Engineer: The target is an HPt domain-containing protein from Gammaproteobacteria, possibly just one domain of it: MECDNQGAHVTELPVFDPQEALRVTGNRAAIATHLLGLFLNELPEARLVITDLAADGEREALRARVHKLAGSAMYCGAVRLLAASRALEAAIEDGAADVDIETGTRSVLDEIGRFIAAAPKMPG

The starting binder is this nanobody, numbered sequentially like the target: QVQLVETGGGLVQAGGSLRLSCVASGGTSSIVAIGWFRQAPGKERDFVAGIFWSDGETYYQDSVKGRFTISRDNAKNTVYLQMNSLKPEDTAVYYCKAHLIGPGGRGGSNKVWGRGTLVTVSS

Here is the predicted structure of the unmutated complex.
């Protein structure tokens, strides 16, 4: 029970939460749909940039890019990606060990891929 | 320690096709992405195409979209670049590159390059 308080609950979250996307955009479906389209267009480049920054050891640049990604994920109902992004940002801010930053980075990259793969199945 | 070996280069007439192979060996579990880059004489090394190891998501430079296809065979630790409708401006040395995240990268380079394979497209 107490170990569950660390609940990195990313795996318990849906890839896409449409109700959350509506809620954060004030229940304006057209705005939510537009933002989702912009997000899906930007995600492939984000994945490449994050891979490069991590491979180069650019910790502050990586944190900043992931911070930006988290903001976009929040408005698009990408709740798994948001959780992974926030976890990685926090790990970098807290000076976590390399292994934790590497693990968090792979999680963010994988969640980007999962969200892109889910896009053809999203209502829209 | 990851090593990459490219094969498949050669001389081909404009309009022709070639398939390049990049075989990865060593501690390949840290590989996140493999990409193809090319360097024409007197020019900088440019991105061509890339693929993520875990899910096969692909990325292409605009100038090669529709003509080149990157793919992977994880069982053989191999990434392919199928190059169709080749043009003289595609002439270059083609390199594969792996991005590493994890233990295999910390003991050496986090970016690993192959030695390259020459592609010459004659008009």
């Amino acid at each position: 029970m107490e170990c569950d308080n660390q609940g990195a609950h990313v795996t318990e979250l849906p890839v896409f939460d449409p109700q959350e996307a509506l809620r954060v955009t004030g229940n304006r479906a057209a705005i939510a749909t537009h933002l989702l389209g912009l997000f899906l267009n930007e995600l492939p480049e984000a994945r490449l940039v994050i891979t490069d920054l991590a491979a180069d050891g650019e910790r502050e640049a990586l944190r900043a890019r992931v911070h930006k990604l988290a903001g976009s994920a929040m408005y698009c109902g990408a709740v798994r990606l948001l959780a992974a992004s926030r976890a990685l940002e926090a790990a970098i801010e807290d000076g976590a060990a390399d292994v934790d930053i590497e693990t968090g980075t792979r999680s963010v990259l994988d969640e980007i891929g999962r969200f892109i793969a889910a896009a053809p199945k999203m209502p829209g | 320690q990851v090593q990459l070996v490219e094969t498949g280069g050669g001389l081909v007439q404009a309009g022709g096709s070639l398939r390049l192979s990049c075989v990865a060996s060593g501690g390949t579990s840290s590989i996140v992405a493999i990409g193809w880059f090319r360097q024409a004489p007197g020019k900088e090394r440019d991105f061509v195409a890339g693929i993520f190891w875990s899910d096969g998501e692909t990325y292409y430079q605009d100038s090669v979209k529709g003509r080149f296809t990157i793919s992977r065979d994880n069982a053989k630790n191999t990434v392919y670049l199928q190059m169709n409708s080749l043009k003289p401006e595609d002439t270059a040395v083609y390199y594969c590159k792996a991005h590493l995240i994890g233990p295999g990268g910390r003991g050496g380079s986090n970016k690993v390059w192959g030695r390259g394979t020459l592609v010459t497209v004659s008009s």

Analyst: The structures and every shift in binding are computed, and no measurement confirms them.

Engineer: The first trial is Glu57→Gln in CDR2, where the glutamate only grazes target Arg47 and Ile116. Does it bind less or more avidly than the starting design?

Analyst: More avidly, by prediction, so it becomes the incumbent. Gln57 hydrogen-bonds to target Arg47 and the Gly113 backbone, and packs against Gly113 and Ile116. A neutral amide, which both donates and accepts hydrogen bonds, probably suits this partly nonpolar patch better than a charge.

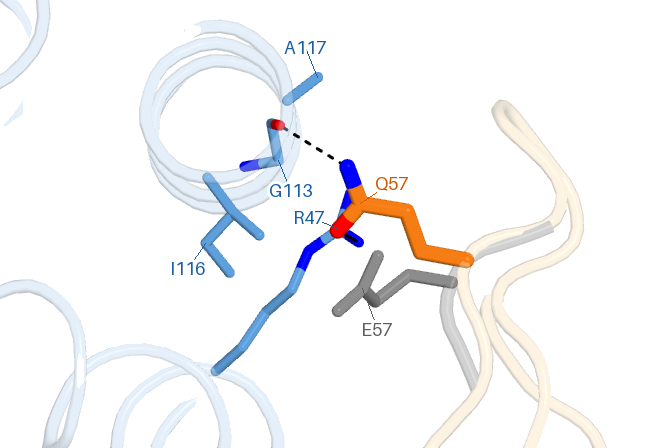
Glu57→Gln near target Arg47, Gly113 and Ile116, with the old side chain gray, the new one orange and target residues blue. Throughout, dashed lines are the polar contacts of just the one model drawn; a bond that most other predictions lack is treated as absent in the text.

Engineer: In CDR3, Leu100 brushes target Ala55, and Gly102 brushes target Glu102 and Arg106. Is Leu100→Phe/Gly102→Phe a gain or a loss?

Analyst: A predicted loss. Phe100 only skims target Ala55, and Phe102 only skims target Glu102. The rings add bulk without packing, and losing glycine may constrain the loop, but either mutation could be responsible.

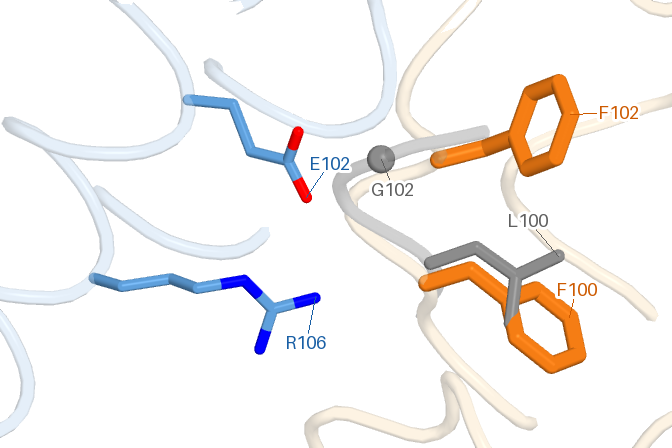
Leu100→Phe/Gly102→Phe with target Glu102 and Arg106.

Engineer: Phe52 in CDR2 packs against target Arg47, Leu48 and Thr51. Would Phe52→Ser disrupt binding?

Analyst: Yes, severely, in the prediction. No reliable bound arrangement emerges. Serine is presumably too small and polar to cover the helical surface beneath the ring.

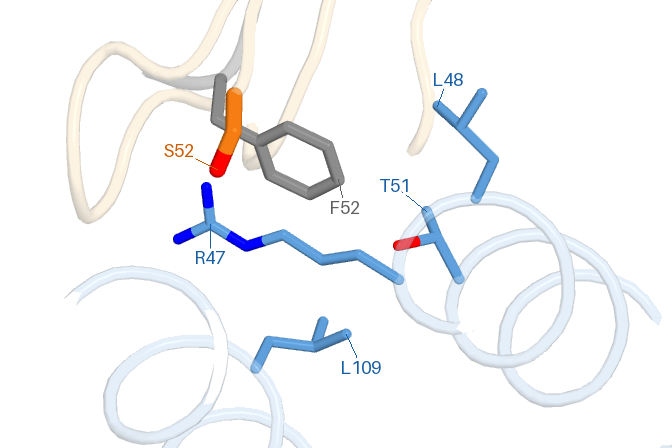
Phe52→Ser laid onto the earlier pose, with target Arg47, Leu48 and Thr51.

Engineer: Ser54 in CDR2 hydrogen-bonds to target Asp110. Does Ser54→Asp bind less or more avidly than the incumbent?

Analyst: Less avidly, as modelled. Asp54 forms a salt bridge with target Arg106 but sits close to target Asp110. Trading a hydrogen bond for repulsion between acids likely costs more than the bridge returns.

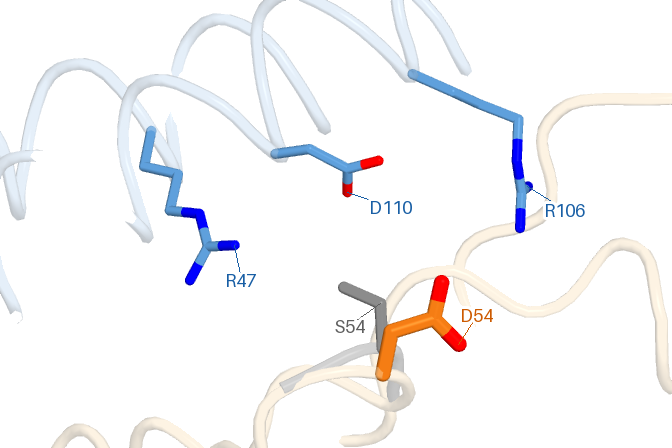
Ser54→Asp with target Arg106 and Asp110.

Engineer: Phe52→Asp/Ser54→Asn replaces both the ring on target Arg47, Leu48 and Thr51 and the hydroxyl bonded to target Asp110. Gain or loss?

Analyst: A large predicted loss, with no trustworthy placement of the binder. Putting a charge where the ring packed is the likelier cause, given the serine result at 52, but Asn54's share is unknown.

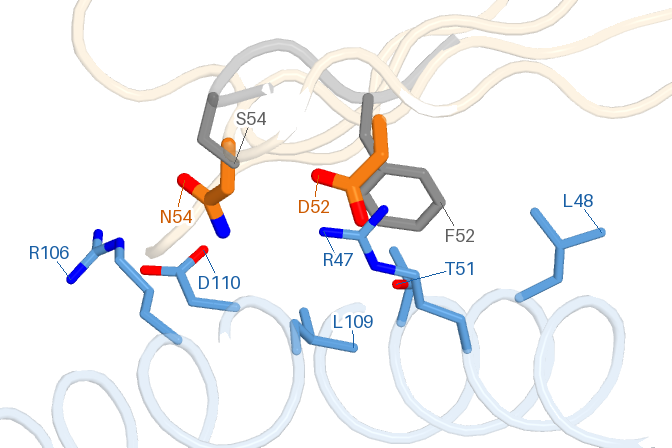
Phe52→Asp/Ser54→Asn laid onto the earlier pose, with target Arg47, Leu48, Thr51 and Asp110.

Engineer: Asp55 in CDR2 forms a salt bridge with target Arg47. Would Asp55→Gln disrupt binding?

Analyst: Yes, it is computed to be badly disrupted, and the pose becomes uncertain. Glutamine is longer and uncharged, so the short acid's pairing with the arginine appears to anchor this loop.

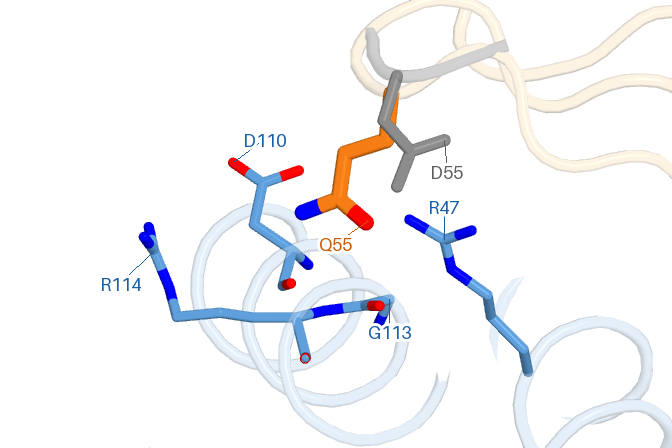
Asp55→Gln laid onto the earlier pose, with target Arg47 and Asp110.

Engineer: The binder's own Arg106, in CDR3, makes a salt bridge with target Glu102. Does Arg106→Ala bind less or more avidly?

Analyst: About equally, by prediction, so the incumbent stays. Alanine makes no lasting contact. Binder Ile101 gains packing on target Thr105, while binder Tyr59 loses a hydrogen bond to target Arg47. The bridge may be worth little, or these shifts may mask its loss.

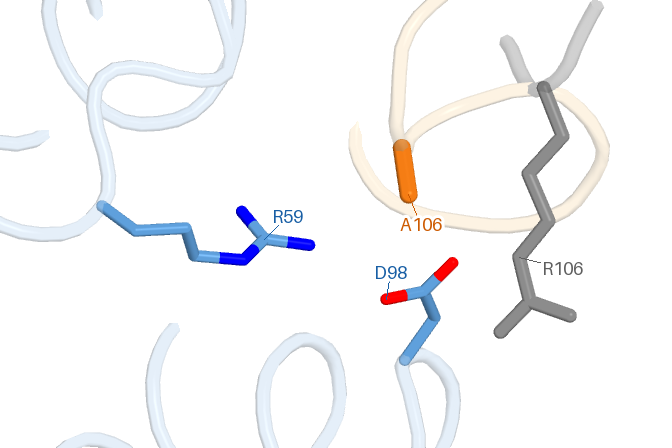
Arg106→Ala, with the old binder laid onto the new pose near target Arg59 and Asp98.

Engineer: Ile101 in CDR3 packs on target Ala54 and Glu102, and makes a backbone hydrogen bond with target Arg106. Binder Gly102 hardly reaches the target. Is Ile101→Thr/Gly102→Phe a gain or a loss?

Analyst: A heavy computed loss, without a dependable pose. Phe102 still allowed one when paired with Phe100, so I suspect the smaller, more polar threonine, though it is not tested alone.

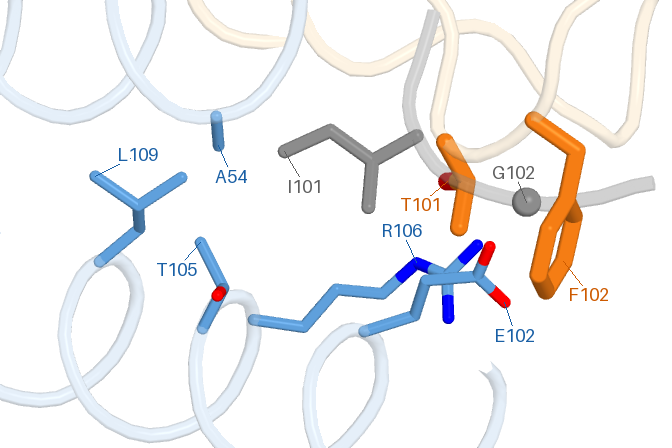
Ile101→Thr/Gly102→Phe laid onto the earlier pose, with target Ala54, Glu102, Thr105 and Arg106.

Engineer: Would Phe52→Ile, at the residue lying on target Arg47, Leu48 and Thr51, disrupt binding?

Analyst: Yes, the predicted disruption is severe, and the binder finds no convincing position. Hydrophobicity alone seems insufficient: branched isoleucine probably cannot reproduce the ring's broad, flat face.

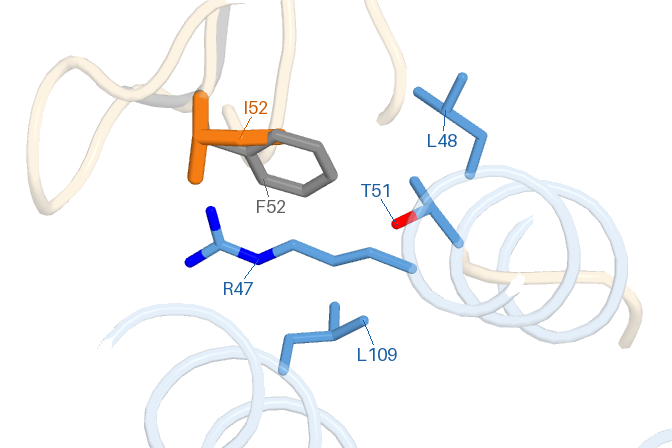
Phe52→Ile laid onto the earlier pose, with target Arg47, Leu48 and Thr51.

Engineer: Asn110 in CDR3 rests on target Ala55 and hydrogen-bonds to its backbone. Does Asn110→Gly bind less or more avidly?

Analyst: More avidly, as modelled, and it is the new incumbent. Gly110 bonds backbone to backbone with target Ala55, and binder Arg106 now packs on target Asp98. Glycine's small size and flexibility may let the loop settle against the helix end.

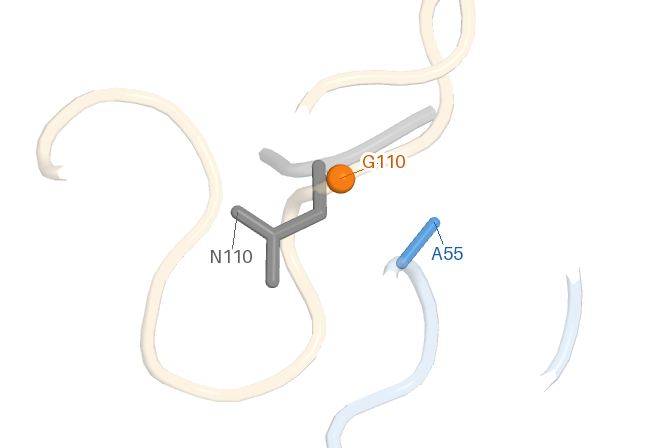
Asn110→Gly with target Ala55.

Engineer: Gln57 hydrogen-bonds to target Arg47 and the Gly113 backbone, and packs on Gly113 and Ile116. Is Gln57→Val a gain or a loss?

Analyst: A large loss is predicted. Valine scarcely reaches target Arg47. Binder Phe52 also loses its packing on target Thr51, and binder Tyr59 its bond to Arg47. Valine is probably too short for this patch, and its neighbors seem to loosen as a result.

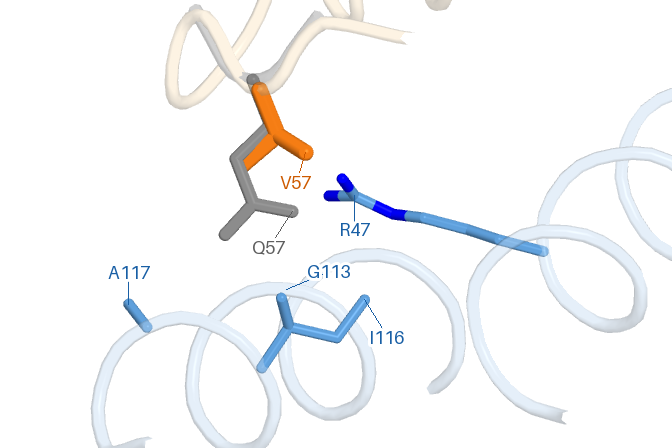
Gln57→Val with target Arg47, Gly113 and Ile116.

Engineer: Lys97, at the base of CDR3, forms a salt bridge with target Asp52. Would Lys97→Asn disrupt binding?

Analyst: No, predicted binding looks undisturbed, and the incumbent stands. Asn97 has no persistent target contact. The bridge may be redundant because binder His99 and Lys111 also engage that aspartate.

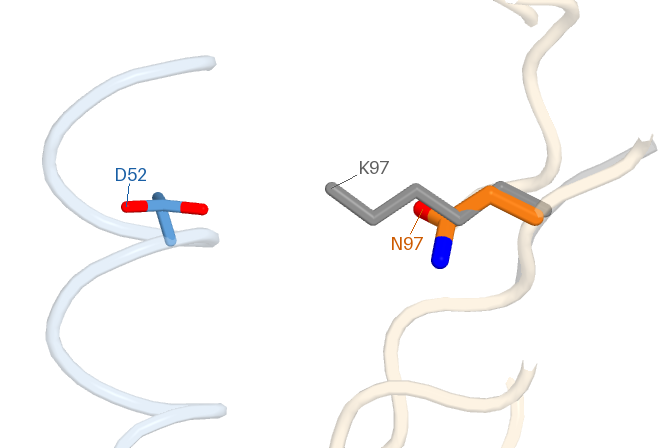
Lys97→Asn with target Asp52.

Engineer: Neither Ala33 in CDR1 nor Trp53 in CDR2 touches the target consistently. Does Ala33→Leu/Trp53→Leu bind less or more avidly?

Analyst: More avidly, by computation, so both are carried forward. Leu33 packs on target Thr51, while Leu53 still makes no stable contact. Binder Tyr59 exchanges its bond to target Arg47 for one to the Pro44 backbone, and binder Gln57 leaves target Gly113. Leu33 plausibly fills a gap, but neither mutation is isolated.

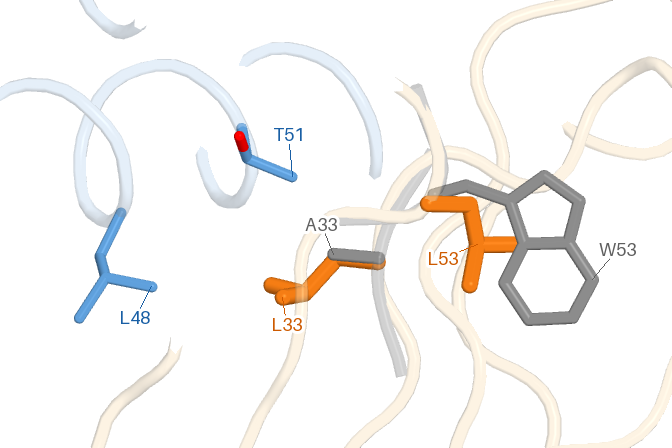
Ala33→Leu/Trp53→Leu with target Leu48 and Thr51.

Engineer: Gln57 now holds the target through its hydrogen bond to Arg47. Is Gln57→Phe a gain or a loss?

Analyst: Seemingly a wash in the prediction, so glutamine stays. Phe57 packs on target Pro44 and Ile116, perhaps making up for the lost bond. This position appears to accept an uncharged side chain with enough reach, whether polar or aromatic.

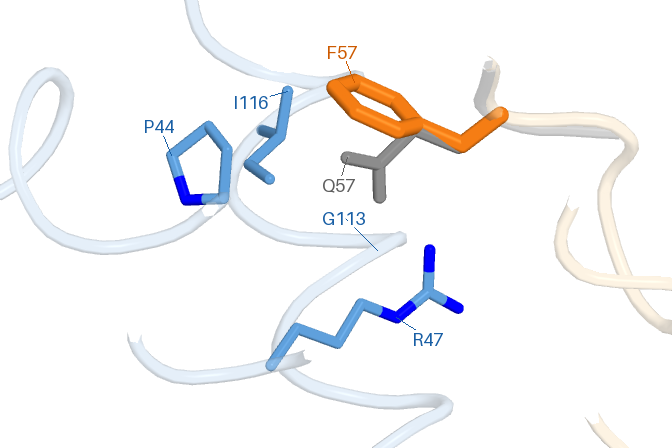
Gln57→Phe with target Pro44, Arg47 and Ile116.

Engineer: Phe52 covers target Arg47, Leu48 and Thr51. Tyr59, also in CDR2, packs on target Pro44 and Leu48 and bonds to the Pro44 backbone. Would Phe52→Pro/Tyr59→Leu disrupt binding?

Analyst: Yes, severely, as modelled. Pro52 keeps only target Arg47, and Leu59 only packing on Pro44. Binder Phe47 meets target Leu48 and binder Gln57 regains target Gly113, but binder Leu33, Arg106 and Gly110 all lose interactions. Removing both rings likely shifts the whole interface, though I cannot divide the blame.

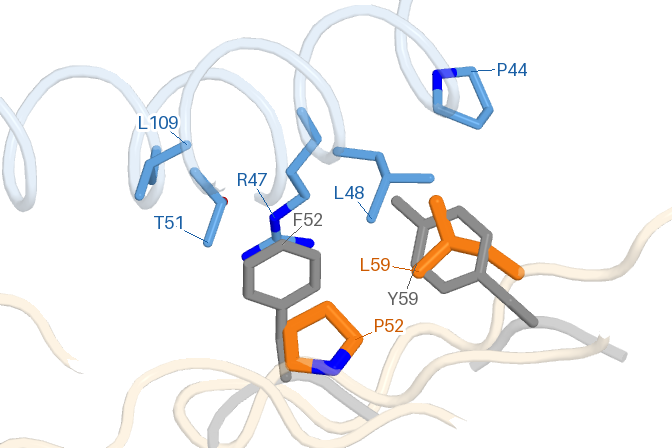
Phe52→Pro/Tyr59→Leu with target Pro44, Arg47, Leu48 and Thr51.

Engineer: Leu100 grazes target Ala55, and Gly110 shares a backbone hydrogen bond with it. Does Leu100→Pro/Gly110→Pro bind less or more avidly?

Analyst: Far less avidly, by prediction. Pro100 still only grazes, and Pro110 loses steady contact. Binder Ser109 takes over the backbone bond, but binder Phe52, His99 and Ile101 lose packing on target Thr51, Ala55 and Thr105 respectively. Proline is rigid and lacks a backbone NH, so either mutation could distort CDR3.

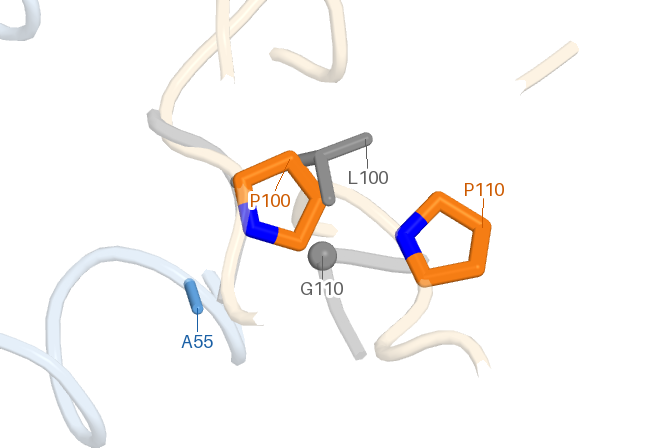
Leu100→Pro/Gly110→Pro with target Ala55.

Engineer: Tyr59 lies on target Pro44 and Leu48, bonded to the Pro44 backbone. Binder Arg106 now packs and forms salt bridges with target Asp98 and Glu102. Is Tyr59→Trp/Arg106→Thr a gain or a loss?

Analyst: A computed loss. Trp59 retains only target Leu48, and Thr106 makes no lasting contact. Binder Val32 slips off target Arg106, and binder Phe52 off target Thr51. The missing tyrosine hydroxyl may matter, but so may the arginine, which has gained contacts since alanine was tolerated there.

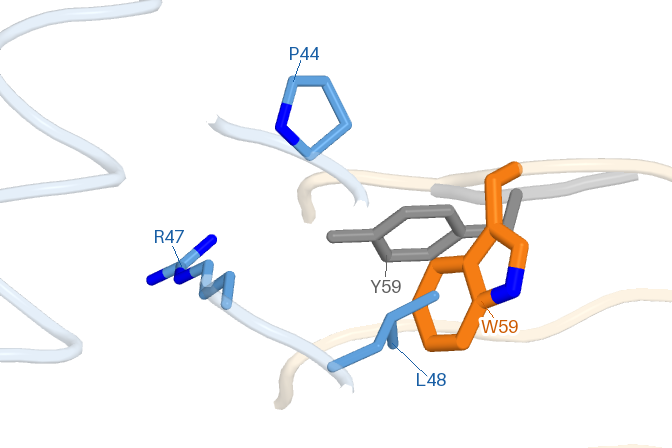
Tyr59→Trp with target Pro44, Arg47 and Leu48.

Engineer: Would Gly110→Phe, at the residue whose backbone bonds to target Ala55, disrupt binding?

Analyst: Yes, predicted binding weakens. Phe110 packs on target Ala55 but gives up the backbone bond. Binder Val32 loses target Arg106, and binder Arg106 loses its bridge to target Glu102. As with asparagine, a side chain here seems to hinder the loop's close approach.

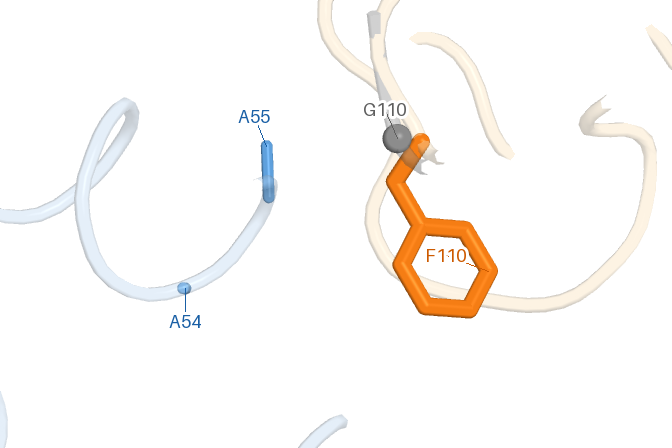
Gly110→Phe with target Ala54 and Ala55.

Engineer: Which design is best overall?

Analyst: The one carrying Ala33→Leu/Trp53→Leu/Glu57→Gln/Asn110→Gly. It is predicted to bind far better than the start, with a confidently modelled interface. Its sequence is: QVQLVETGGGLVQAGGSLRLSCVASGGTSSIVLIGWFRQAPGKERDFVAGIFLSDGQTYYQDSVKGRFTISRDNAKNTVYLQMNSLKPEDTAVYYCKAHLIGPGGRGGSGKVWGRGTLVTVSS

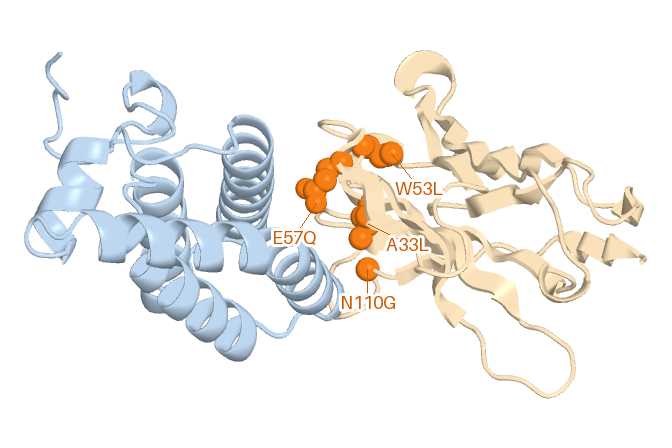
The final complex, with the target pale blue, the binder pale orange and side chains that differ from the start as orange spheres.

Engineer: What does this target want from a binder?

Analyst: The predictions favor a CDR2 fitted closely to its helices. That means a flat aromatic ring at binder 52 over target Arg47, Leu48 and Thr51, a short acid at binder 55 against target Arg47, and a neutral hydrogen-bond donor at binder 54 for target Asp110. Binder 57 suits a long, uncharged side chain. Tyr59 on target Pro44 and Leu48, and Leu33 on target Thr51, look useful, though both are varied only in pairs.

In CDR3, they favor glycine at binder 110, letting the backbone meet target Ala55, and probably a hydrophobic residue at binder 101. Binder His99 and Lys111 engage the acidic patch of target Asp52 and Asp56 but are never varied. Salt bridges differ in value: binder Asp55 looks essential, whereas Lys97 and, when changed alone, binder Arg106 look replaceable.

The predictions argue against losing the ring at binder 52, placing an acid beside target Asp110, shortening binder 57 to valine, or adding bulk at binder 110. Paired prolines or paired phenylalanines in CDR3 also fare poorly.